Designing an antibody against an XRE family regulator

How can an antibody fit a surface where acidic and basic side chains crowd around small hydrophobic patches? Covering such patches can pay, but burying a charge without a partner is costly. The target posing this problem is an XRE family transcriptional regulator from Betaproteobacteria, possibly a single domain of it. Every structure and binding effect described here is predicted by computation, not measured.

Target sequence: MHNIIFGRTLRNLRLQRKLSQEKLAFEAELDRTCISLLELGYRSPKLDTLVALSRGLNMSASEFFLAIATGIESTLSKYQK

Starting antibody Fv: VH: DVQLKQSGPGLVQPSQSLSITCTVSGFSLTSSGIHWVRQSPGKGLEWLGVIWSDGDTDYNAAFISRLTISKDNSKSQVFFKMNSLQANDTGIYYCGREGGSRSQGYWGQGTSVTVSS VL: DIQMTQTTSSLSASLGDRVTISCRASQDIEDNLNWYQQKPDGTVKLLIYYTNKLQSGVPSRFSGSGSGTDYSLTISNLEQEDIATYFCQQVYTLPFTFGGGTKLEIK

Predicted structure:
């Protein structure tokens, strides 16, 4: 569940910044295939991956982590009803 | 120059294990994932699995019960081990670097594997 | 699993020709499509990644296009060294499946 929510958050942030998966991978210095799998929820990102993604999105780590936390908290509150 | 060199025996007895070492040069295993693919006359190219730059692995579900991919970053080596080989596992096995804007997607020379009957 | 189909298994063309090799996915792969070249000696290299991005060191006469389920590789000004088998691969979801290949011959 958390990986799916993270993947959706990542995709939304990327699209808001008008970045292709390829461009985000280039800017974050990550394998491009990893972006696809992360957005689909197949992989749990490591801390280093999160920091690299924040850089690729041109966000501070705190802004990015907050967006992730907000997405998780918002989604989990919907399922607790 | 980016290079992937493969080792391992070409002839394997039925039900034995296959071990192939892929030794890389010209890049770091911490910066690129390494994929494993085989080529056979009956099934063409089949993706078997990957070890990512961070050390995590993903496998083709059809092989996950008998396939292990690991690496030693300091030795620039990726290890492929597949158990319980049968005749239909005969083929050419390749390691390949994840390609993209920062990395050339070169493959190793291939390891021809024959599972004798 | 996503099936990748290359309906043309072999293709003959003359030097200098423009050839197009097709690849179809069984579902939308969102441009997550690679093209590989396998030379007769077995050497394999990536030509095109992410549908239309040229890998470093690959001649500009190679190009890729497509979207959704339909993709193609185009070779303009065909040269002798282009004798090879060409494979597409989807890299959208696991397992990363390949097309059956298209063998290119020079007549």
């Amino acid at each position: 569940m958390h990986n799916i929510i993270f993947g959706r958050t990542l995709r939304n942030l990327r699209l808001q910044r008008k970045l292709s998966q390829e461009k985000l991978a280039f800017e974050a210095e990550l394998d491009r295939t990893c972006i696809s799998l992360l957005e689909l929820g197949y992989r749990s990102p490591k801390l280093d991956t999160l920091v690299a993604l924040s850089r690729g999105l041109n966000m501070s780590a705190s802004e990015f982590f907050l967006a992730i936390a907000t997405g998780i908290e918002s989604t989990l509150s919907k399922y607790q009803k | 120059d980016v290079q992937l060199k493969q080792s391992g025996p070409g002839l394997v007895q039925p039900s034995q294990s296959l071990s192939i070492t892929c030794t890389v040069s010209g890049f770091s295993l911490t910066s690129s994932g390494i994929h494993w693919v085989r080529q056979s006359p009956g099934k063409g190219l089949e993706w078997l699995g990957v070890i990512w730059s961070d050390g995590d692995t993903d496998y083709n579900a059809a092989f996950i019960s008998r396939l292990t991919i690991s690496k030693d970053n300091s030795k620039s080596q990726v290890f492929f081990k597949m158990n319980s080989l049968q005749a239909n596992d005969t083929g050419i096995y390749y390691c390949g670097r994840e390609g993209g804007s920062r990395s050339q997607g070169y493959w190793g020379q291939g390891t021809s594997v024959t599972v004798s009957s | 699993d996503i099936q990748m189909t290359q309906t043309t298994s072999s293709l003959s063309a003359s030097l200098g020709d423009r050839v197009t090799i097709s690849c179809r996915a069984s579902q939308d792969i969102e441009d997550n499509l690679n093209w590989y070249q396998q030379k007769p000696d077995g050497t394999v290299k990536l030509l095109i990644y992410y549908t239309n991005k040229l890998q470093s060191g690959v001649p500009s006469r190679f190009s890729g296009s497509g979207s959704g389920t339909d993709y193609s590789l185009t070779i303009s000004n065909l040269e002798q060294e282009d004798i090879a088998t060409y494979f597409c691969q989807q890299v959208y979801t696991l397992p990363f499946t390949f097309g059956g290949g298209t063998k290119l011959e020079i007549k």

H: and L: mark the antibody's heavy and light chains, each numbered sequentially, and residues without a prefix belong to the target. Each candidate is compared with the parent sequence, the best design up to that point.

1. What happens with L:E30N and L:F96V? L:E30 in CDR-L1 forms a salt bridge with R11, and L:F96 in CDR-L3 rests against T33 and L37. Result: Predicted binding is weaker, and no reliable pose emerges. Losing a charge pair, shrinking a hydrophobic contact, or both could be responsible.

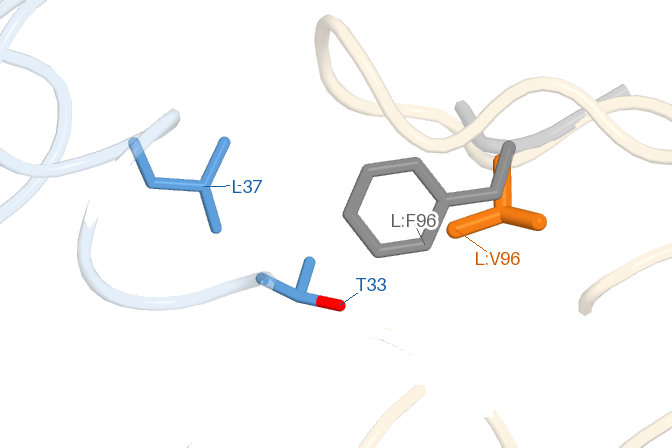
L:F96V beside T33 and L37, overlaid on the parent's pose, with the old side chain gray, the new one orange and target residues blue. In every panel, a dashed line is a polar contact in that particular model; the description keeps to bonds found in a majority of the models.

2. How do H:E98D and L:T93D fare? H:E98 in CDR-H3 hydrogen-bonds to T33 and lies against the like-charged D31, while L:T93 in CDR-L3 hydrogen-bonds to Y42. Result: Predicted binding is stronger, and this candidate becomes the parent sequence. L:D93 keeps the bond to Y42 and now packs against it and L40. H:D98 loses the T33 bonds yet stays near D31, so the gain may come from the light chain, though neither substitution is tested alone.

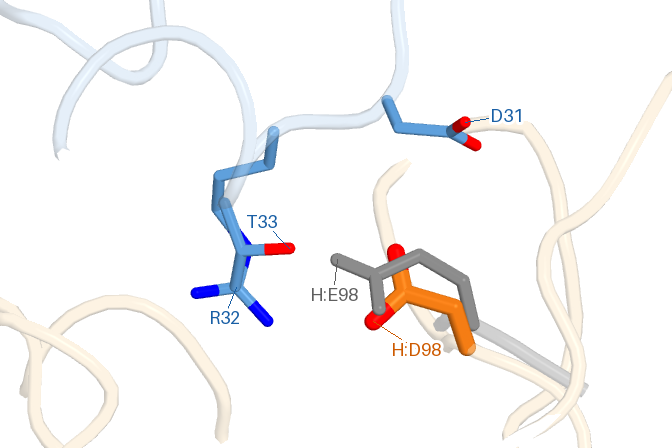
H:E98D with target residues D31, R32 and T33.

3. What follows from H:W52F and L:Y92M? H:W52 in CDR-H2 covers D31, T33 and C34. L:Y92 in CDR-L3 touches L40 and makes a backbone hydrogen bond to S36. Result: The candidate is predicted to bind much more weakly and has no dependable pose. Two aromatic side chains change together, leaving the cause unresolved.

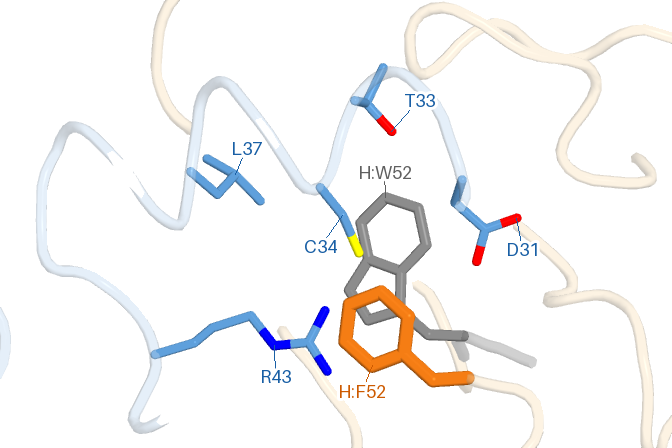
H:W52F overlaid on the parent's pose, with D31, T33, C34, L37 and R43.

4. What about H:G33R with H:D98V? H:G33 in CDR-H1 only grazes D31, and H:D98 holds its negative charge near the same residue. Result: Predicted binding is much weaker, with no trustworthy pose. Both substitutions look electrostatically sensible beside an aspartate, but arginine may not fit in glycine's place, and valine has no side-chain hydrogen bonds to offer.

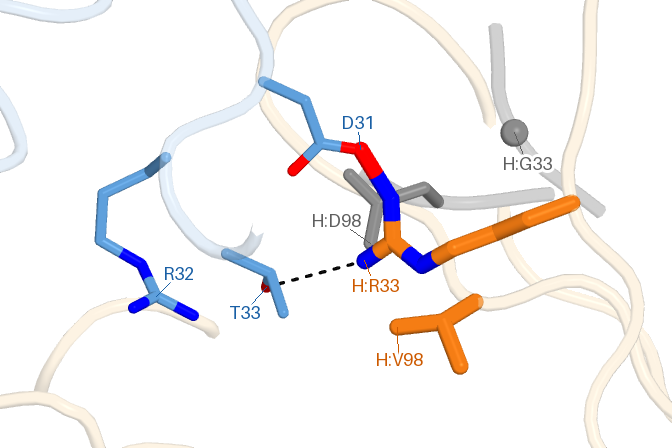
H:G33R and H:D98V with D31, R32 and T33.

5. What does H:W52F do alongside L:V91D? The tryptophan lies over D31, T33 and C34, and L:V91 in CDR-L3 leans on T33. Result: Stronger binding is predicted, and both substitutions enter the parent sequence. H:F52 contacts D31, C34, L37 and R43. L:D91 still touches T33 and adds a salt bridge to R32, which H:D98 now pairs with too. Compensating this arginine plausibly helps, and H:W52F cannot by itself explain candidate 3.

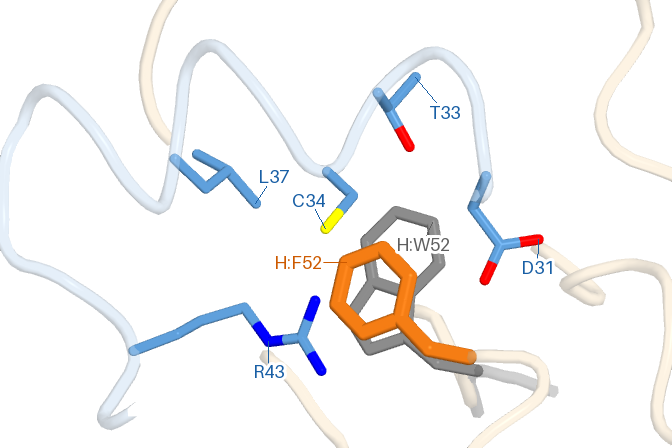
H:W52F with D31, T33, C34, L37 and R43.

6. How does the interface respond to H:R102K and L:F96W? H:R102 in CDR-H3 packs against F26, bonds to its backbone and pairs with E29. L:F96 covers T33 and L37. Result: Predicted binding becomes much weaker. H:K102 finds no lasting contact, and L:W96 merely brushes T33. Lysine probably cannot reproduce arginine's flat, multiply bonding tip, and tryptophan may be too bulky.

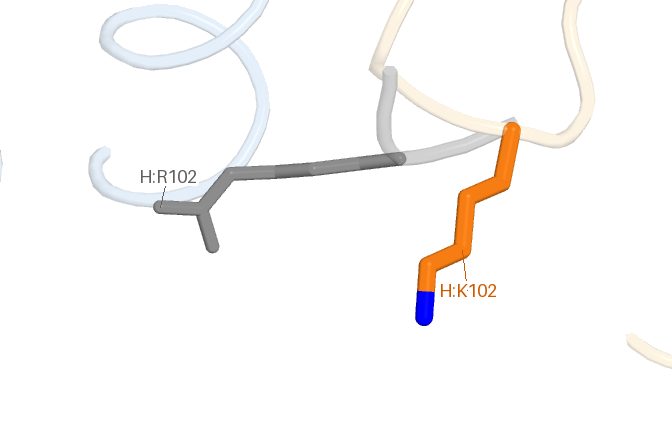
H:R102K with the parent overlaid on the candidate's pose, and no target residue near enough to draw.

7. Where do H:F52Y and H:G100Q lead? H:F52 packs against D31, C34, L37 and R43, while H:G100 in CDR-H3 hardly reaches R32. Result: The prediction is for weaker binding. H:Q100 bonds to the R32 backbone, but H:Y52 makes only glancing contacts, and H:G33 and H:S53 lose their bonds to D31. The added hydroxyl may unseat the ring.

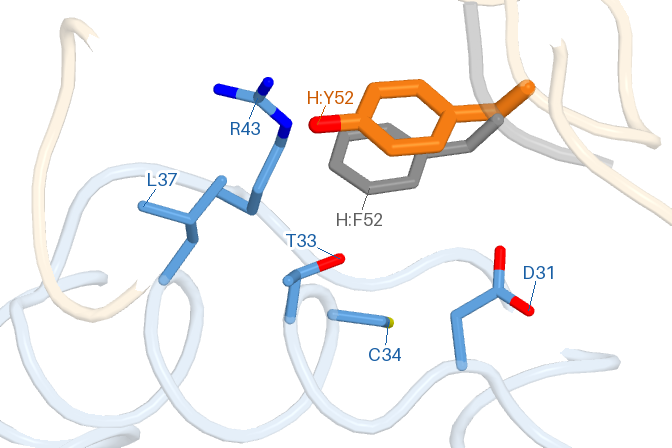
H:F52Y with D31, T33, C34, L37 and R43.

8. What comes of H:S32R and H:D98E? H:S32 in CDR-H1 scarcely touches D31. H:D98 sits near D31, pairs with R32 and hydrogen-bonds to T33. Result: Predicted binding is stronger, giving a new parent sequence. H:R32 forms a salt bridge with D31. H:E98 gives up the R32 charge pair but bonds to the backbones of R32 and T33 and to the T33 side chain. The new positive charge may ease repulsion between D31 and the restored glutamate, though the two effects are not separated.

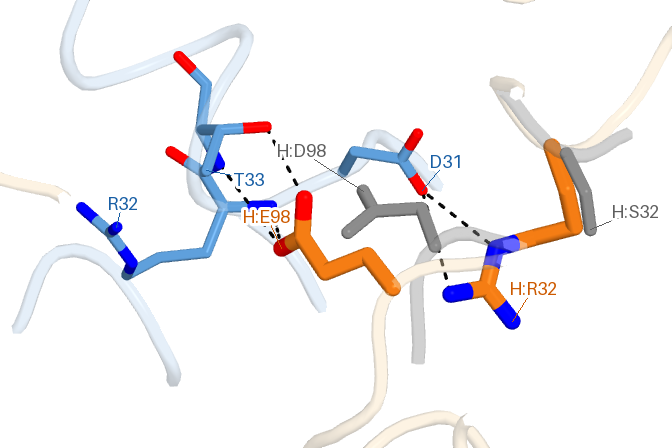
H:D98E and H:S32R with D31, R32 and T33.

9. What is the effect of H:G100I and L:L94W? H:G100 just skims E22, and L:L94 in CDR-L3 nestles against L37 and Y42. Result: Binding is predicted to be much weaker, and no credible pose appears. Both substitutions add bulk, so crowding is a possible cause.

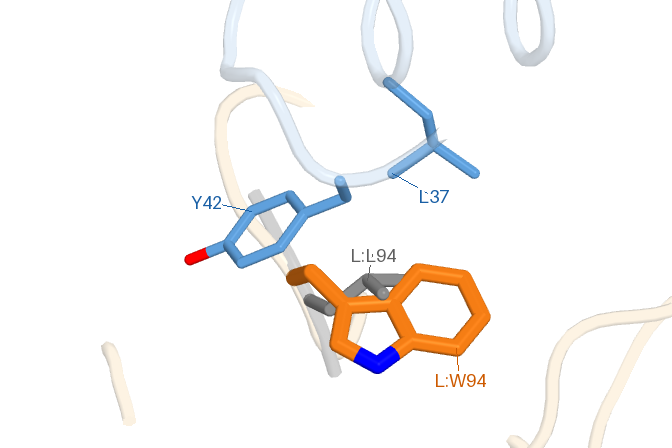
L:L94W with L37 and Y42.

10. How do H:G33R and H:D54G behave together? The H:G33 backbone bonds to D31, while H:D54 in CDR-H2 bonds to K46 through the backbone and also to T49. Result: Predicted binding is much weaker, without a settled pose. Both candidates carrying H:G33R fare this way, suggesting limited room there, although removing the aspartate could also matter.

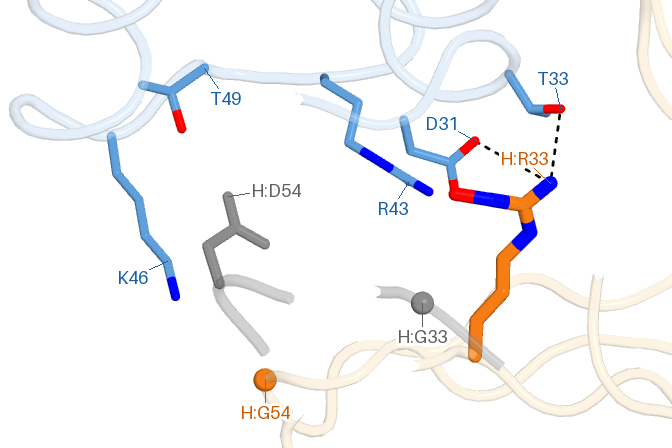
H:G33R and H:D54G with D31, T33, R43, K46 and T49.

11. What do H:D56E and L:F96M bring? H:D56 in CDR-H2 forms salt bridges with R43 and K46, and L:F96 lies on T33 and L37. Result: Much weaker binding is predicted. H:E56 touches K46 but loses both bridges, and L:M96 retains only T33. Preserving charge or hydrophobicity seems insufficient when shape changes.

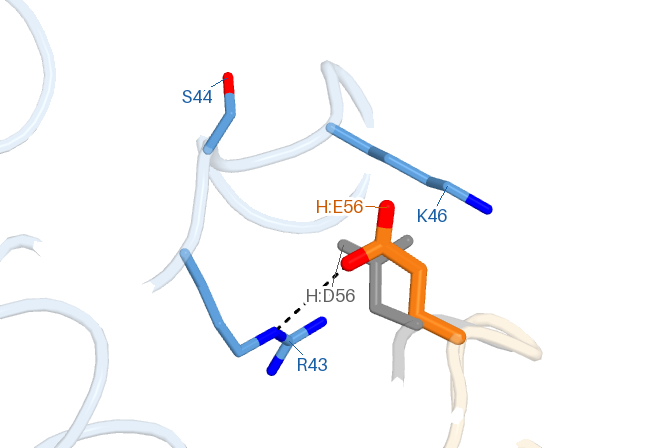
H:D56E with R43, S44 and K46.

12. What if H:D58E accompanies H:E98L? H:D58 in CDR-H2 touches L37 and pairs with R43, while H:E98 bonds to R32 and T33. Result: The pair makes predicted binding much weaker. Both new side chains are left with marginal contacts, and H:F52 slips off D31 and T33. Leucine removes the repulsion with D31, but the lost hydrogen bonds may count for more.

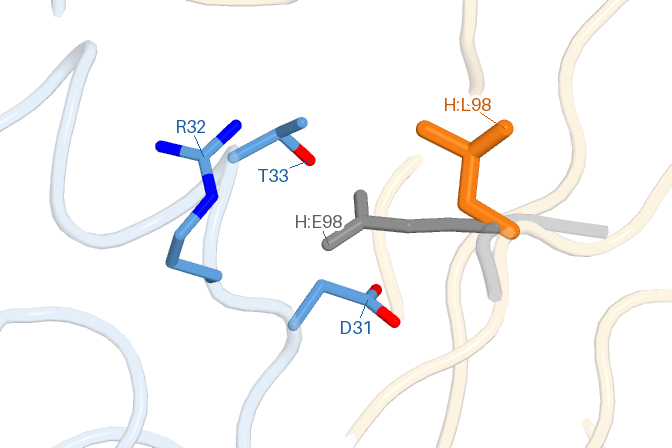
H:E98L with D31, R32 and T33.

13. How do H:S101R and L:F96L compare with the parent sequence? H:S101 in CDR-H3 hydrogen-bonds to E22, and L:F96 contacts T33 and L37. Result: Predicted binding is much weaker, and the pose is uncertain. Arginine complements E22 in charge but may be too long, while leucine may not fill the ring's space.

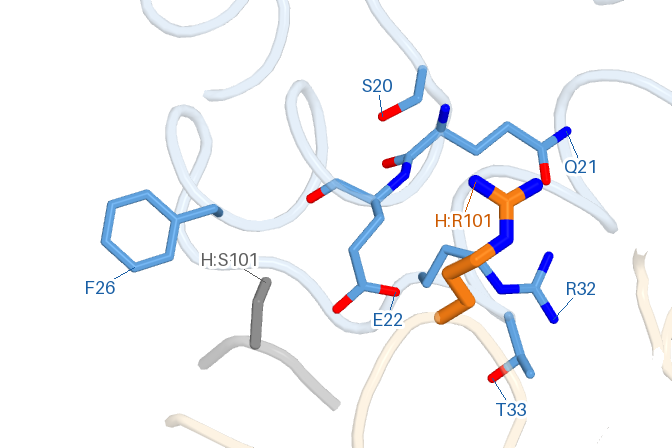
H:S101R overlaid on the parent's pose, with S20, Q21, E22, F26, R32 and T33.

14. What changes with H:H35P and H:S101Q? H:H35 in CDR-H1 sits against T33, and H:S101 bonds to E22. Result: This candidate has much weaker predicted binding. H:P35 keeps no consistent contact, H:Q101 trades E22 for R32, and L:D91 stops packing on T33. Proline may distort its strand, and glutamine may overshoot serine's partner.

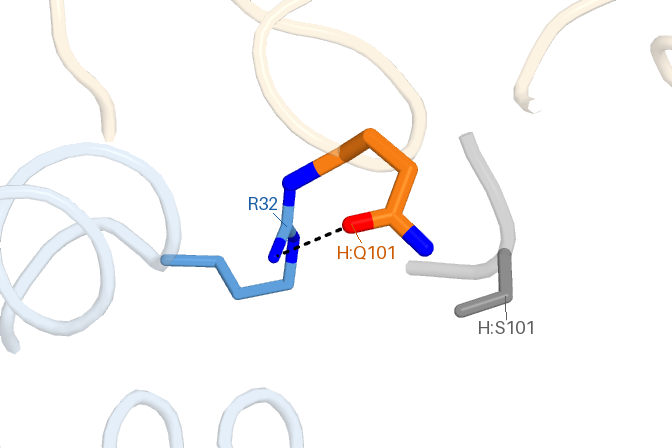
H:S101Q with R32, the parent overlaid on the candidate's pose.

15. What happens when H:D56E meets H:E98L? H:D56 bridges R43 and K46, and H:E98 hydrogen-bonds to R32 and T33. Result: Predicted binding is much weaker. H:E56 keeps only the K46 bridge, and H:L98 drifts out of contact. As in candidates 11 and 12, lost polar interactions are a likely cost.

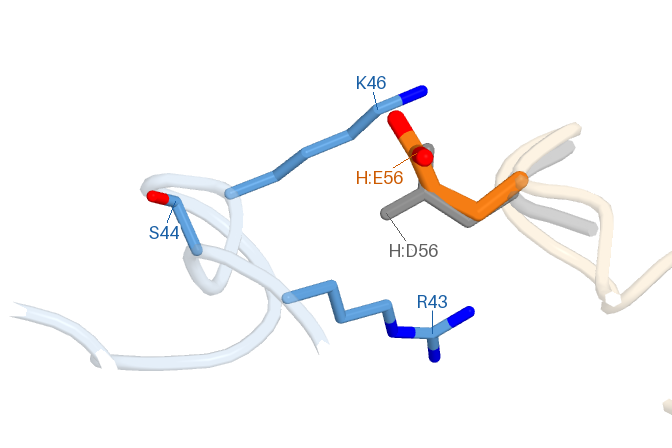
H:D56E with R43, S44 and K46.

16. How do H:F52V and H:D54E turn out? H:F52 spans D31, T33, C34, L37 and R43, while H:D54 bonds to K46 and T49. Result: The computed binding is much weaker. Both replacements touch the target only lightly, and H:R32 and H:R102 lose their salt bridges to D31. Valine is probably too small for this patch, and glutamate may be too long.

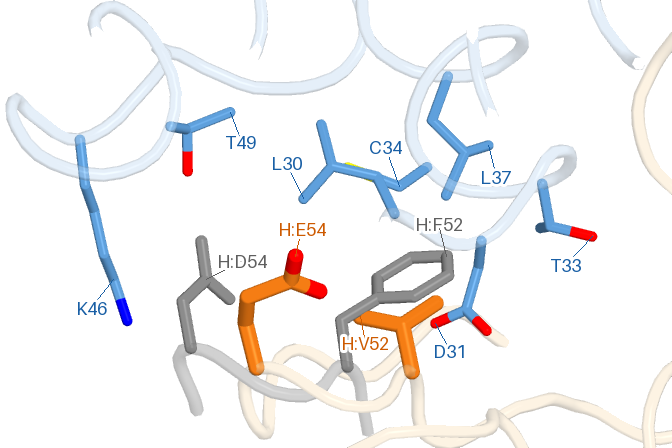
H:F52V and H:D54E with L30, D31, T33, C34, L37, K46 and T49.

17. What do H:E98G and L:D93S produce? H:E98 bonds to R32 and T33, and L:D93 packs against L40 and Y42, hydrogen-bonding to the latter. Result: Predicted binding is much weaker, and the antibody takes a different pose, with H:G98 grazing K81 and L:S93 grazing M1 and I4. Trimming both side chains may remove anchors for the original orientation.

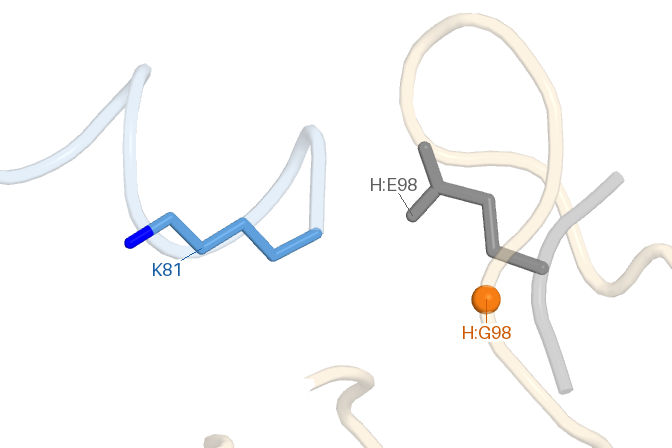
H:E98G with K81, the parent overlaid on the candidate's pose.

The best design overall is candidate 8, with a confidently modelled interface and much stronger predicted binding than the start. It carries H:S32R, H:W52F, L:V91D and L:T93D, with H:E98 back as it began.

Final sequences: VH: DVQLKQSGPGLVQPSQSLSITCTVSGFSLTSRGIHWVRQSPGKGLEWLGVIFSDGDTDYNAAFISRLTISKDNSKSQVFFKMNSLQANDTGIYYCGREGGSRSQGYWGQGTSVTVSS VL: DIQMTQTTSSLSASLGDRVTISCRASQDIEDNLNWYQQKPDGTVKLLIYYTNKLQSGVPSRFSGSGSGTDYSLTISNLEQEDIATYFCQQDYDLPFTFGGGTKLEIK

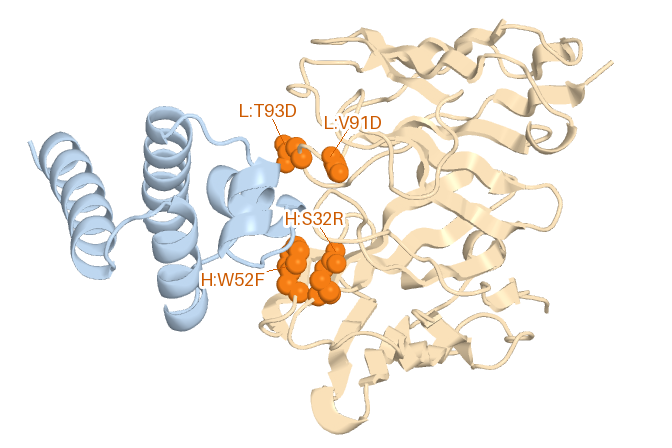
The whole final complex, with the target pale blue, the antibody pale orange and side chains that differ from the start as orange spheres.

What does this target want from a binder? The predictions favor close packing over T33, C34 and L37, supplied by H:F52 and L:F96, with H:H35 on T33 and L:L94 on L37 and Y42. Around this center they favor matched charges: H:R32 and H:R102 for D31, L:D91 for R32, H:D56 and H:D58 for the basic area at R43 and K46, and L:E30 for R11. Hydrogen bonds complete the fit, from H:S101 to E22, H:D54 to T49, L:D93 to Y42, and an acidic side chain at H:98 to T33.

The predictions disfavor added bulk at H:G33, H:G100, H:S101 and L:L94, nonpolar residues at H:98, longer acids in CDR-H2, and each replacement tried for L:F96. Because substitutions always come in pairs, these preferences for single positions remain inferences.